A binder for the DUF4440 domain-containing protein of Legionella israelensis faces a mixed surface, where aromatic and aliphatic side chains on β-strands lie among acidic and basic ones. It has to cover the nonpolar groups while leaving the charged groups either paired or exposed to water.

The target sequence is: MPIGQEEIIELSHQFHNLVMVKKGNAEQQSEFFLYPEPRIFLLHGEDVSLQKNHEIHQKLIDEIHIPQKSWLITPLCNDPERVRAVGCVYWEGRVRHSKNREKIKCFVGEDWIVQRTSDGQLKFVLYINAYHHFLPDSAKISF

The starting design, a 72-residue minibinder, is: DEIEELLEIAARQIRAFIKVLKNDTDPDLARDAKEILSQIVRKYRRLRKKNKDDDDEAKKLLKEALEYIEKN

Here is the predicted structure of the unmutated complex.
Amino acid sequence: MPIGQEEIIELSHQFHNLVMVKKGNAEQQSEFFLYPEPRIFLLHGEDVSLQKNHEIHQKLIDEIHIPQKSWLITPLCNDPERVRAVGCVYWEGRVRHSKNREKIKCFVGEDWIVQRTSDGQLKFVLYINAYHHFLPDSAKISF
Amino acid sequence: DEIEELLEIAARQIRAFIKVLKNDTDPDLARDAKEILSQIVRKYRRLRKKNKDDDDEAKKLLKEALEYIEKN
Repeated sequence: MPIGQEEIIELSHQFHNLVMVKKGNAEQQSEFFLYPEPRIFLLHGEDVSLQKNHEIHQKLIDEIHIPQKSWLITPLCNDPERVRAVGCVYWEGRVRHSKNREKIKCFVGEDWIVQRTSDGQLKFVLYINAYHHFLPDSAKISF
Repeated sequence: DEIEELLEIAARQIRAFIKVLKNDTDPDLARDAKEILSQIVRKYRRLRKKNKDDDDEAKKLLKEALEYIEKN
């Protein structure tokens, strides 16, 4: 019943696989969100629609996402089914039309609010990418 | 070095949650964001004390964060 680390990691896998591998459109992405027109908060507080997120990921190929194991999960307002989840996802990918197609590699800081709905599914309430830490051997191309 | 990186991360988190509160957001989300922002602000202050940082930009960021935390 309480939201745990394994469920958060599975949510990361499911959502990021949809977005990064299957290139899911805004409607498909929306199934993961509690509110009908959510905003995704990317680097430096830039907020984008699900449609814009789809467009961003259409420009990327060979995307890999590996959620890390040490997620900090904090219940909000004493509700074990509405939590802040703080963790890290290893990401890599290439820009589809870059001349060198060099691989971009980084750890993405994730800071989410997640709620279990009455049907038992987890939904994002808030989705924030708090930071990107690029690896030393990553391409220097900016996102 | 290590403290400077933690300060930068905390400042980015503060800015993100301020932006959430600037939007016309659901009351439950706003309550949660204020609770989280309060926790990050306390952490940020502790890290600044360890670093003995007297940065005017950090003072402005903290002032703005506190205004949103106390906003009804």

All structures and binding outcomes here are computed from models of the complex, not measured. At the start, binder helix 1 sets Ile9, Ala16, Phe17 and Val20 against a target patch that includes Tyr131, Ile128, Leu126 and Phe41. On helix 2, Asp32 forms a salt bridge with target Arg82. Each trial changes the baseline, meaning the best binder so far, and is compared with it.

Glutamine in place of Asp28, on helix 2, is predicted to improve binding greatly. The aspartate only grazes target Arg82, whereas glutamine rests against it and hydrogen-bonds to target Asp79. A longer, neutral amide plausibly suits these oppositely charged neighbours, and binder Arg31 also stops crowding the like-charged Arg82. This design becomes the baseline.

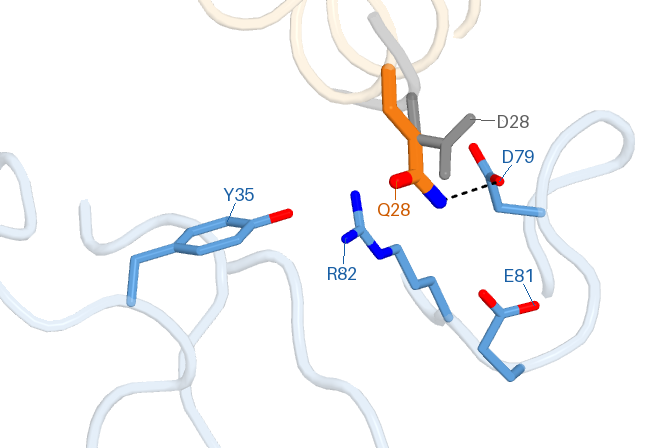
Glutamine (orange) in place of Asp28 (gray), with target Tyr35, Asp79, Glu81 and Arg82 in blue. Only one of the repeated predictions is pictured each time, with dashes for its possible hydrogen bonds; the text goes by what most predictions agree on, which may be fewer bonds.

Leucine in place of Ile40, also on helix 2, is predicted to weaken binding. Isoleucine lies against target Arg84, which leucine scarcely reaches, and binder Gln28 loses target Asp79. The isomers differ in branching, so shape probably matters. Ile40 stays.

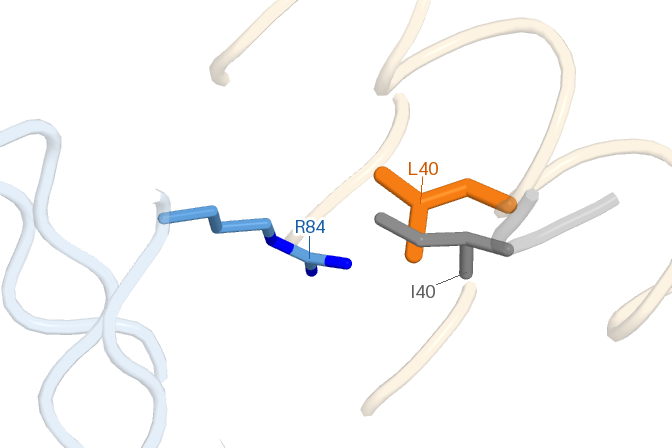
Leucine in place of Ile40, beside target Arg84.

With arginine in place of Gln28 and proline in place of Glu35, the design is far less likely to bind, by the model. No reliable complex emerges. In the baseline, binder Glu35 touches target Leu76 and hydrogen-bonds to the backbone of target Cys77 and Asn78. Proline could erase those bonds and distort helix 2, while arginine could repel target Arg82. The effects cannot be separated, and both changes are dropped.

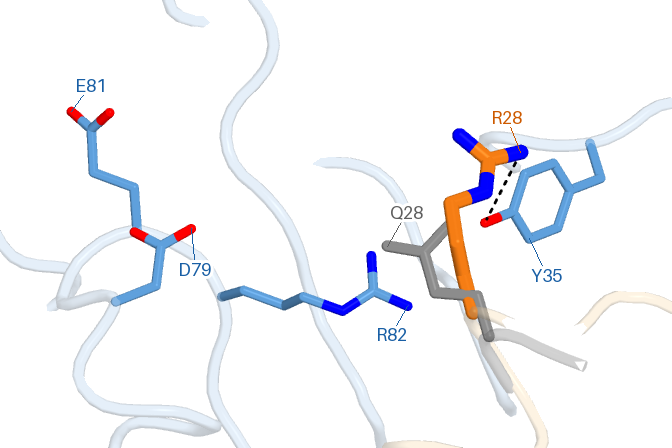
Arginine in place of Gln28, near target Asp79, Glu81 and Arg82.

Glutamate in place of Asn23 together with methionine in place of Asp26, both in the loop between these helices, is computed to be strongly unfavorable. Asn23 touches target Arg39 and hydrogen-bonds to target Asp47, while Asp26 brushes target Tyr35. Glutamate might repel Asp47, but the variant's placement is too uncertain to blame either change. Neither is kept.

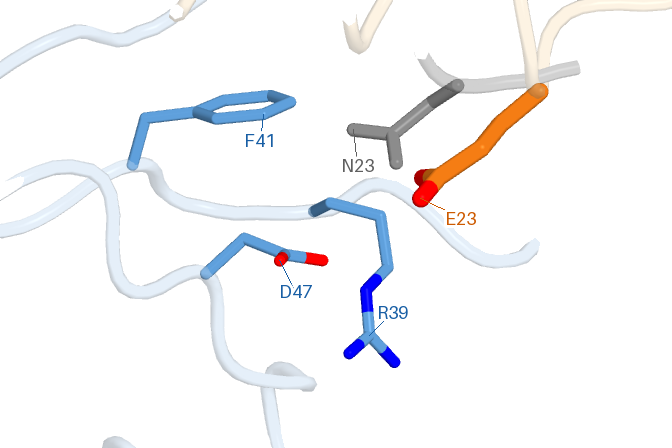
Glutamate in place of Asn23, with target Arg39, Phe41 and Asp47.

Aspartate in place of Glu35 is predicted to impair binding severely. The charge is the same, yet the contacts with the target loop from Leu76 to Asn78 disappear. A side chain shorter by one methylene apparently cannot reach that backbone, so the baseline keeps glutamate.

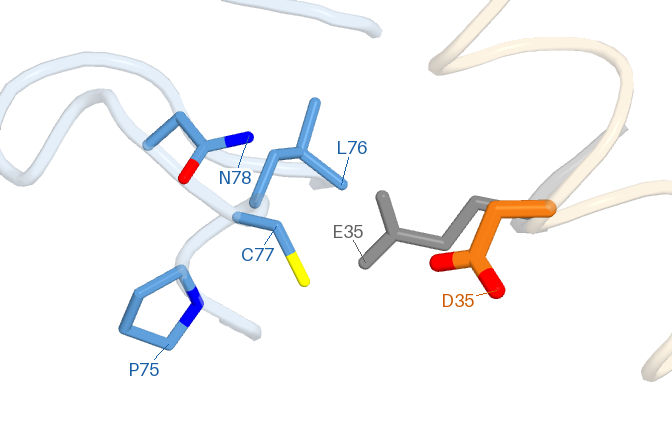
Aspartate in place of Glu35, by target Leu76, Cys77 and Asn78.

A design with glutamate in place of Asp32 is predicted to bind worse. The salt bridge to target Arg82 and the contact with target Leu76 survive, but binder Gln28 loses its hydrogen bond to target Asp79, and binder Leu29 shifts from target Leu126 to Val125. The longer acid may unsettle its neighbours in this setting, and the baseline stands.

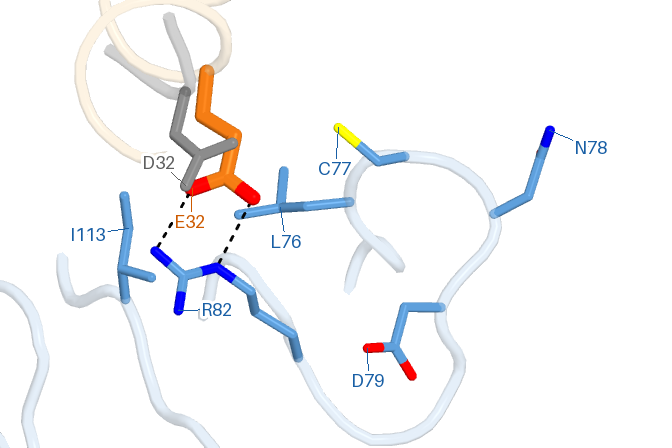
Glutamate in place of Asp32, among target Leu76, Cys77, Asp79 and Arg82.

Aspartate in place of Glu5, combined with glutamine in place of Asp24, leaves predicted binding about the same. Helix 1 gives up a hydrogen bond to target His133, and the binder loop gives up a backbone hydrogen bond to target Arg39. These bonds seem to contribute little, perhaps because water can replace them. The changes are not adopted.

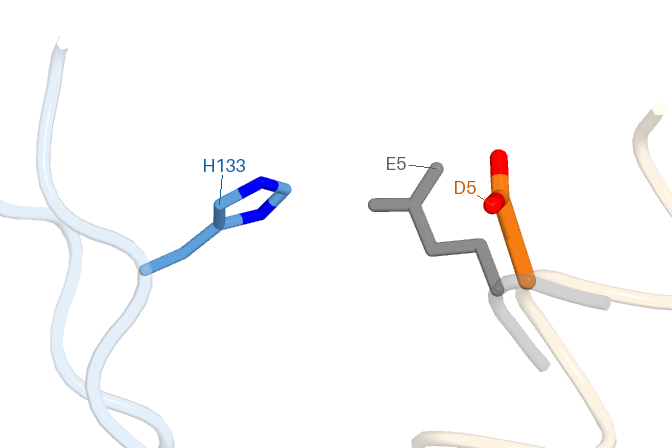
Aspartate in place of Glu5, near target His133.

Isoleucine in place of Leu29, on helix 2, is computed to be unfavorable. The side chain leaves target Leu126 for target Tyr35 and Val125, and binder Gln28 again parts from target Asp79. Branching nearer the backbone may alter how this end of the helix sits. Leu29 is retained.

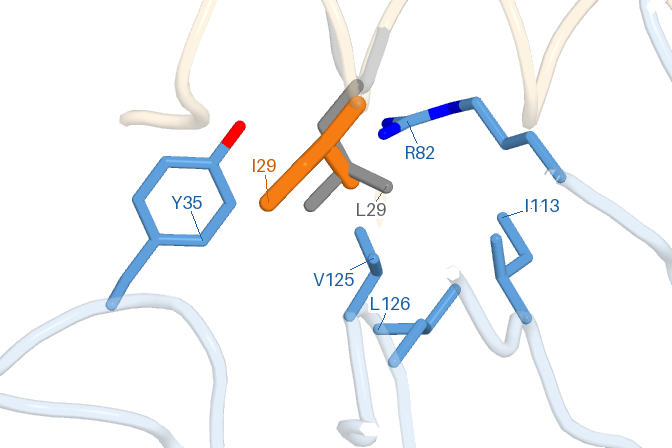
Isoleucine in place of Leu29, with target Tyr35, Val125 and Leu126.

Serine in place of Arg12, on helix 1, makes the design less likely to bind, by the model. Arginine lies along target Tyr131, whereas serine hydrogen-bonds to the backbone of target Ala130. The new bond appears not to repay the losses, which include the link from binder Gln28 to target Asp79. Serine is set aside.

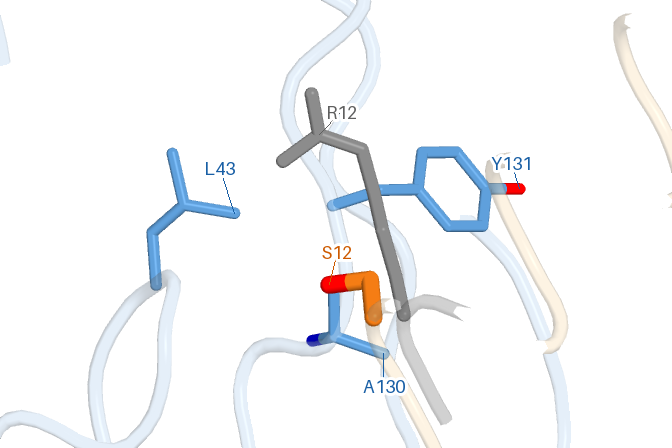
Serine in place of Arg12, beside target Ala130 and Tyr131.

Glutamate in place of both Lys19 and Gln28 is predicted to weaken binding sharply. On helix 1, Glu19 meets target Phe41, which lysine only skims in the baseline. Glu28 gains a salt bridge to target Arg82 but loses target Asp79. Added negative charge near target Asp47 and Asp79 may outweigh that pairing, though neither change is isolated. Both are discarded.

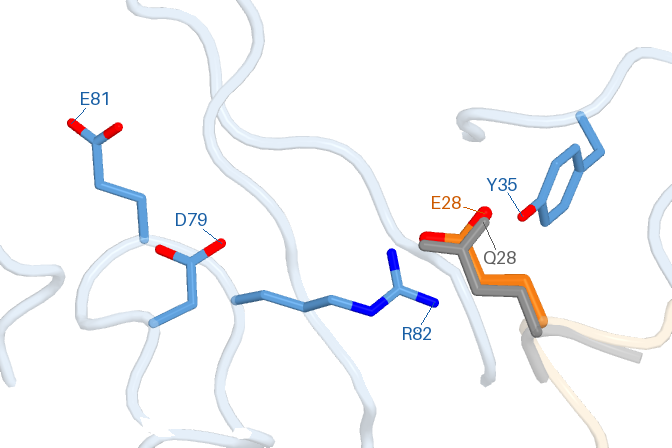
Glutamate in place of Gln28, near target Asp79, Glu81 and Arg82.

With proline in place of Val20, the design is predicted to bind far worse. Valine nestles against target Phe41 and Leu126, while the variant has no dependable bound position. Proline lacks the backbone NH used in helical hydrogen bonding and probably disturbs both helix 1 and this nonpolar contact. Valine stays.

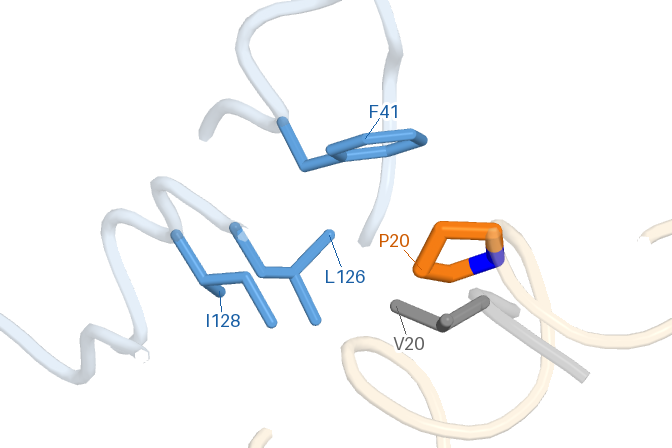
Proline in place of Val20, with target Phe41, Leu126 and Ile128.

Alanine in place of Asp32 is computed to be highly unfavorable. The model cannot place this binder with confidence. A methyl group cannot pair with target Arg82 and offers less to target Leu76, which suggests that the acid anchors helix 2. The baseline is unchanged.

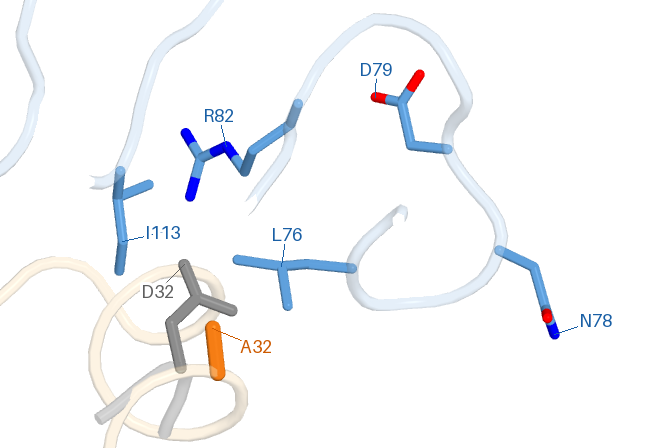
Alanine in place of Asp32, by target Leu76, Asp79 and Arg82.

Phenylalanine in place of Ile9 is predicted to strengthen binding. The ring keeps the contact with target Tyr131 and extends to target Gly109, likely filling space left by glycine's lack of a side chain. Nearby on helix 1, Glu8 now touches Tyr131 and Gln13 hydrogen-bonds to target Asp111. Phe9 joins Gln28 in the baseline.

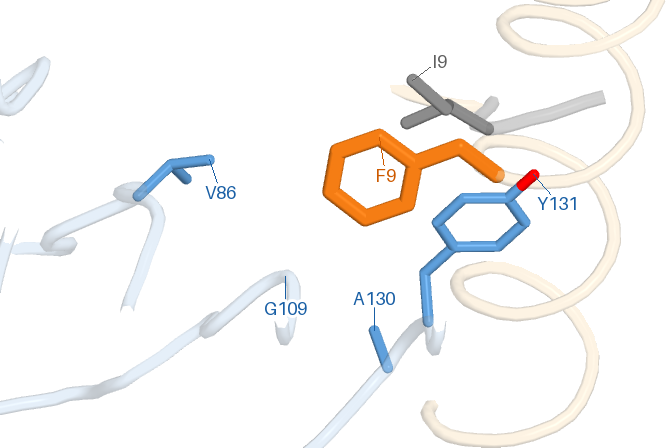
Phenylalanine in place of Ile9, among target Val86, Gly109, Ala130 and Tyr131.

Tyrosine in place of Phe17 makes little difference to predicted binding. Either ring lies against target Asp111, Leu126 and Ile128, and the hydroxyl adds a hydrogen bond to Asp111. The cost of stripping water from these polar groups may cancel the gain. Phe17 remains.

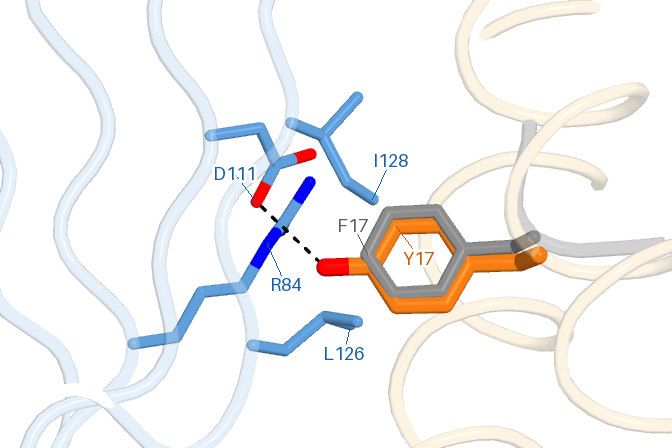
Tyrosine in place of Phe17, with target Asp111, Leu126 and Ile128.

Glycine in place of Arg12 along with glutamate in place of Asp32 is predicted to improve binding. Glycine gives up target Tyr131 and only brushes target Ala130, while binder Glu5 gains Tyr131 and binder Arg15 reaches target His44. Glu32 keeps the salt bridge to target Arg82 and also lies against it. Binder Gln28 loses target Asp79, so that bond appears dispensable here.

Glutamate alone is computed to be unfavorable in the earlier, Ile9 background, and glycine is never tried alone. Removing the side chain at position 12 may let the helices settle differently, but the contacts do not establish why the pair succeeds. Both changes enter the baseline.

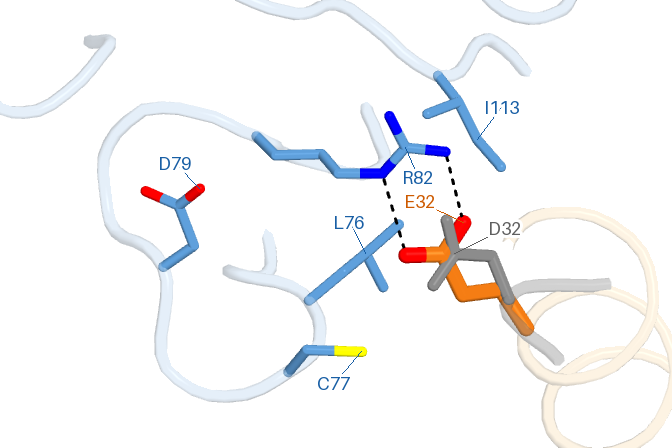
Glutamate in place of Asp32, with target Leu76, Asp79 and Arg82.

Tyrosine in place of Phe17 plus alanine in place of Arg31 is computed to be roughly neutral. Tyrosine again hydrogen-bonds to target Asp111, and position 31, on helix 2, has no lasting target contact with either side chain. Neither change is carried forward.

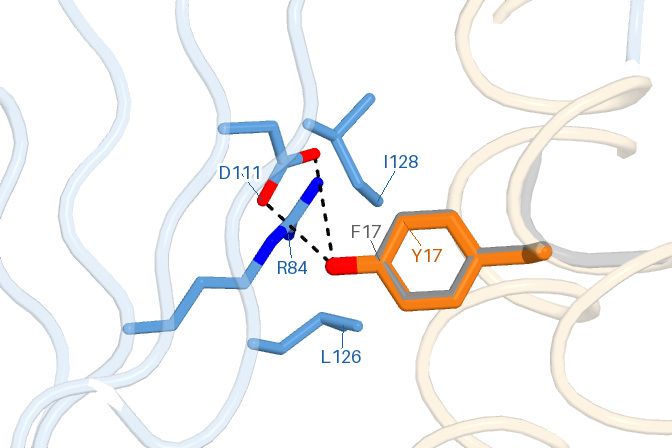
Tyrosine in place of Phe17, near target Arg84, Asp111, Leu126 and Ile128.

The best design overall carries Phe9, Gly12, Gln28 and Glu32. It is predicted to bind far better than the start, with a confidently modelled interface. Its sequence is: DEIEELLEFAAGQIRAFIKVLKNDTDPQLAREAKEILSQIVRKYRRLRKKNKDDDDEAKKLLKEALEYIEKN

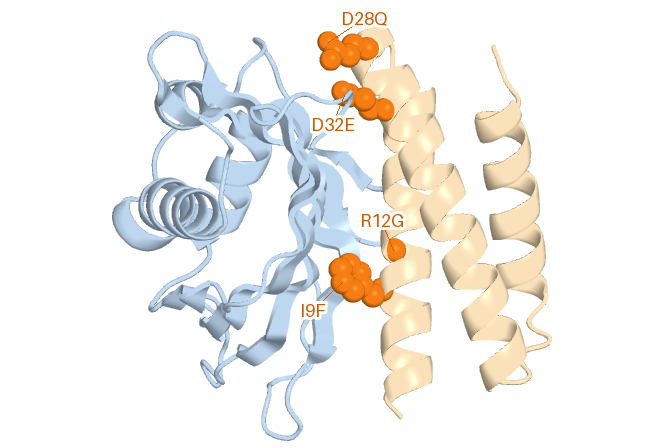
The final complex, with the target pale blue, the binder pale orange and side chains that differ from the start as orange spheres.

On binder helix 1, the predictions favor a nonpolar face against the target's strands: an aromatic ring at 9 over target Gly109 and Tyr131, alanine at 16 on target Ile128, phenylalanine or tyrosine at 17 on target Leu126 and Ile128, and valine at 20 against target Phe41. Alongside, binder Gln13 and Lys19 pair with target Asp111 and Asp47, respectively.

On helix 2, they favor a neutral amide at 28, an acid at 32 for target Arg82, the full reach of glutamate at 35, and Leu29 and Ile40 over their swapped isomers. Glutamate at 32 is preferred to aspartate only in the design that also has Phe9 and Gly12. The predictions argue against proline in the contacting helices, removing the acid at 32 and, less certainly, any charge at 28. An extra hydrogen bond or salt bridge does not by itself ensure stronger predicted binding.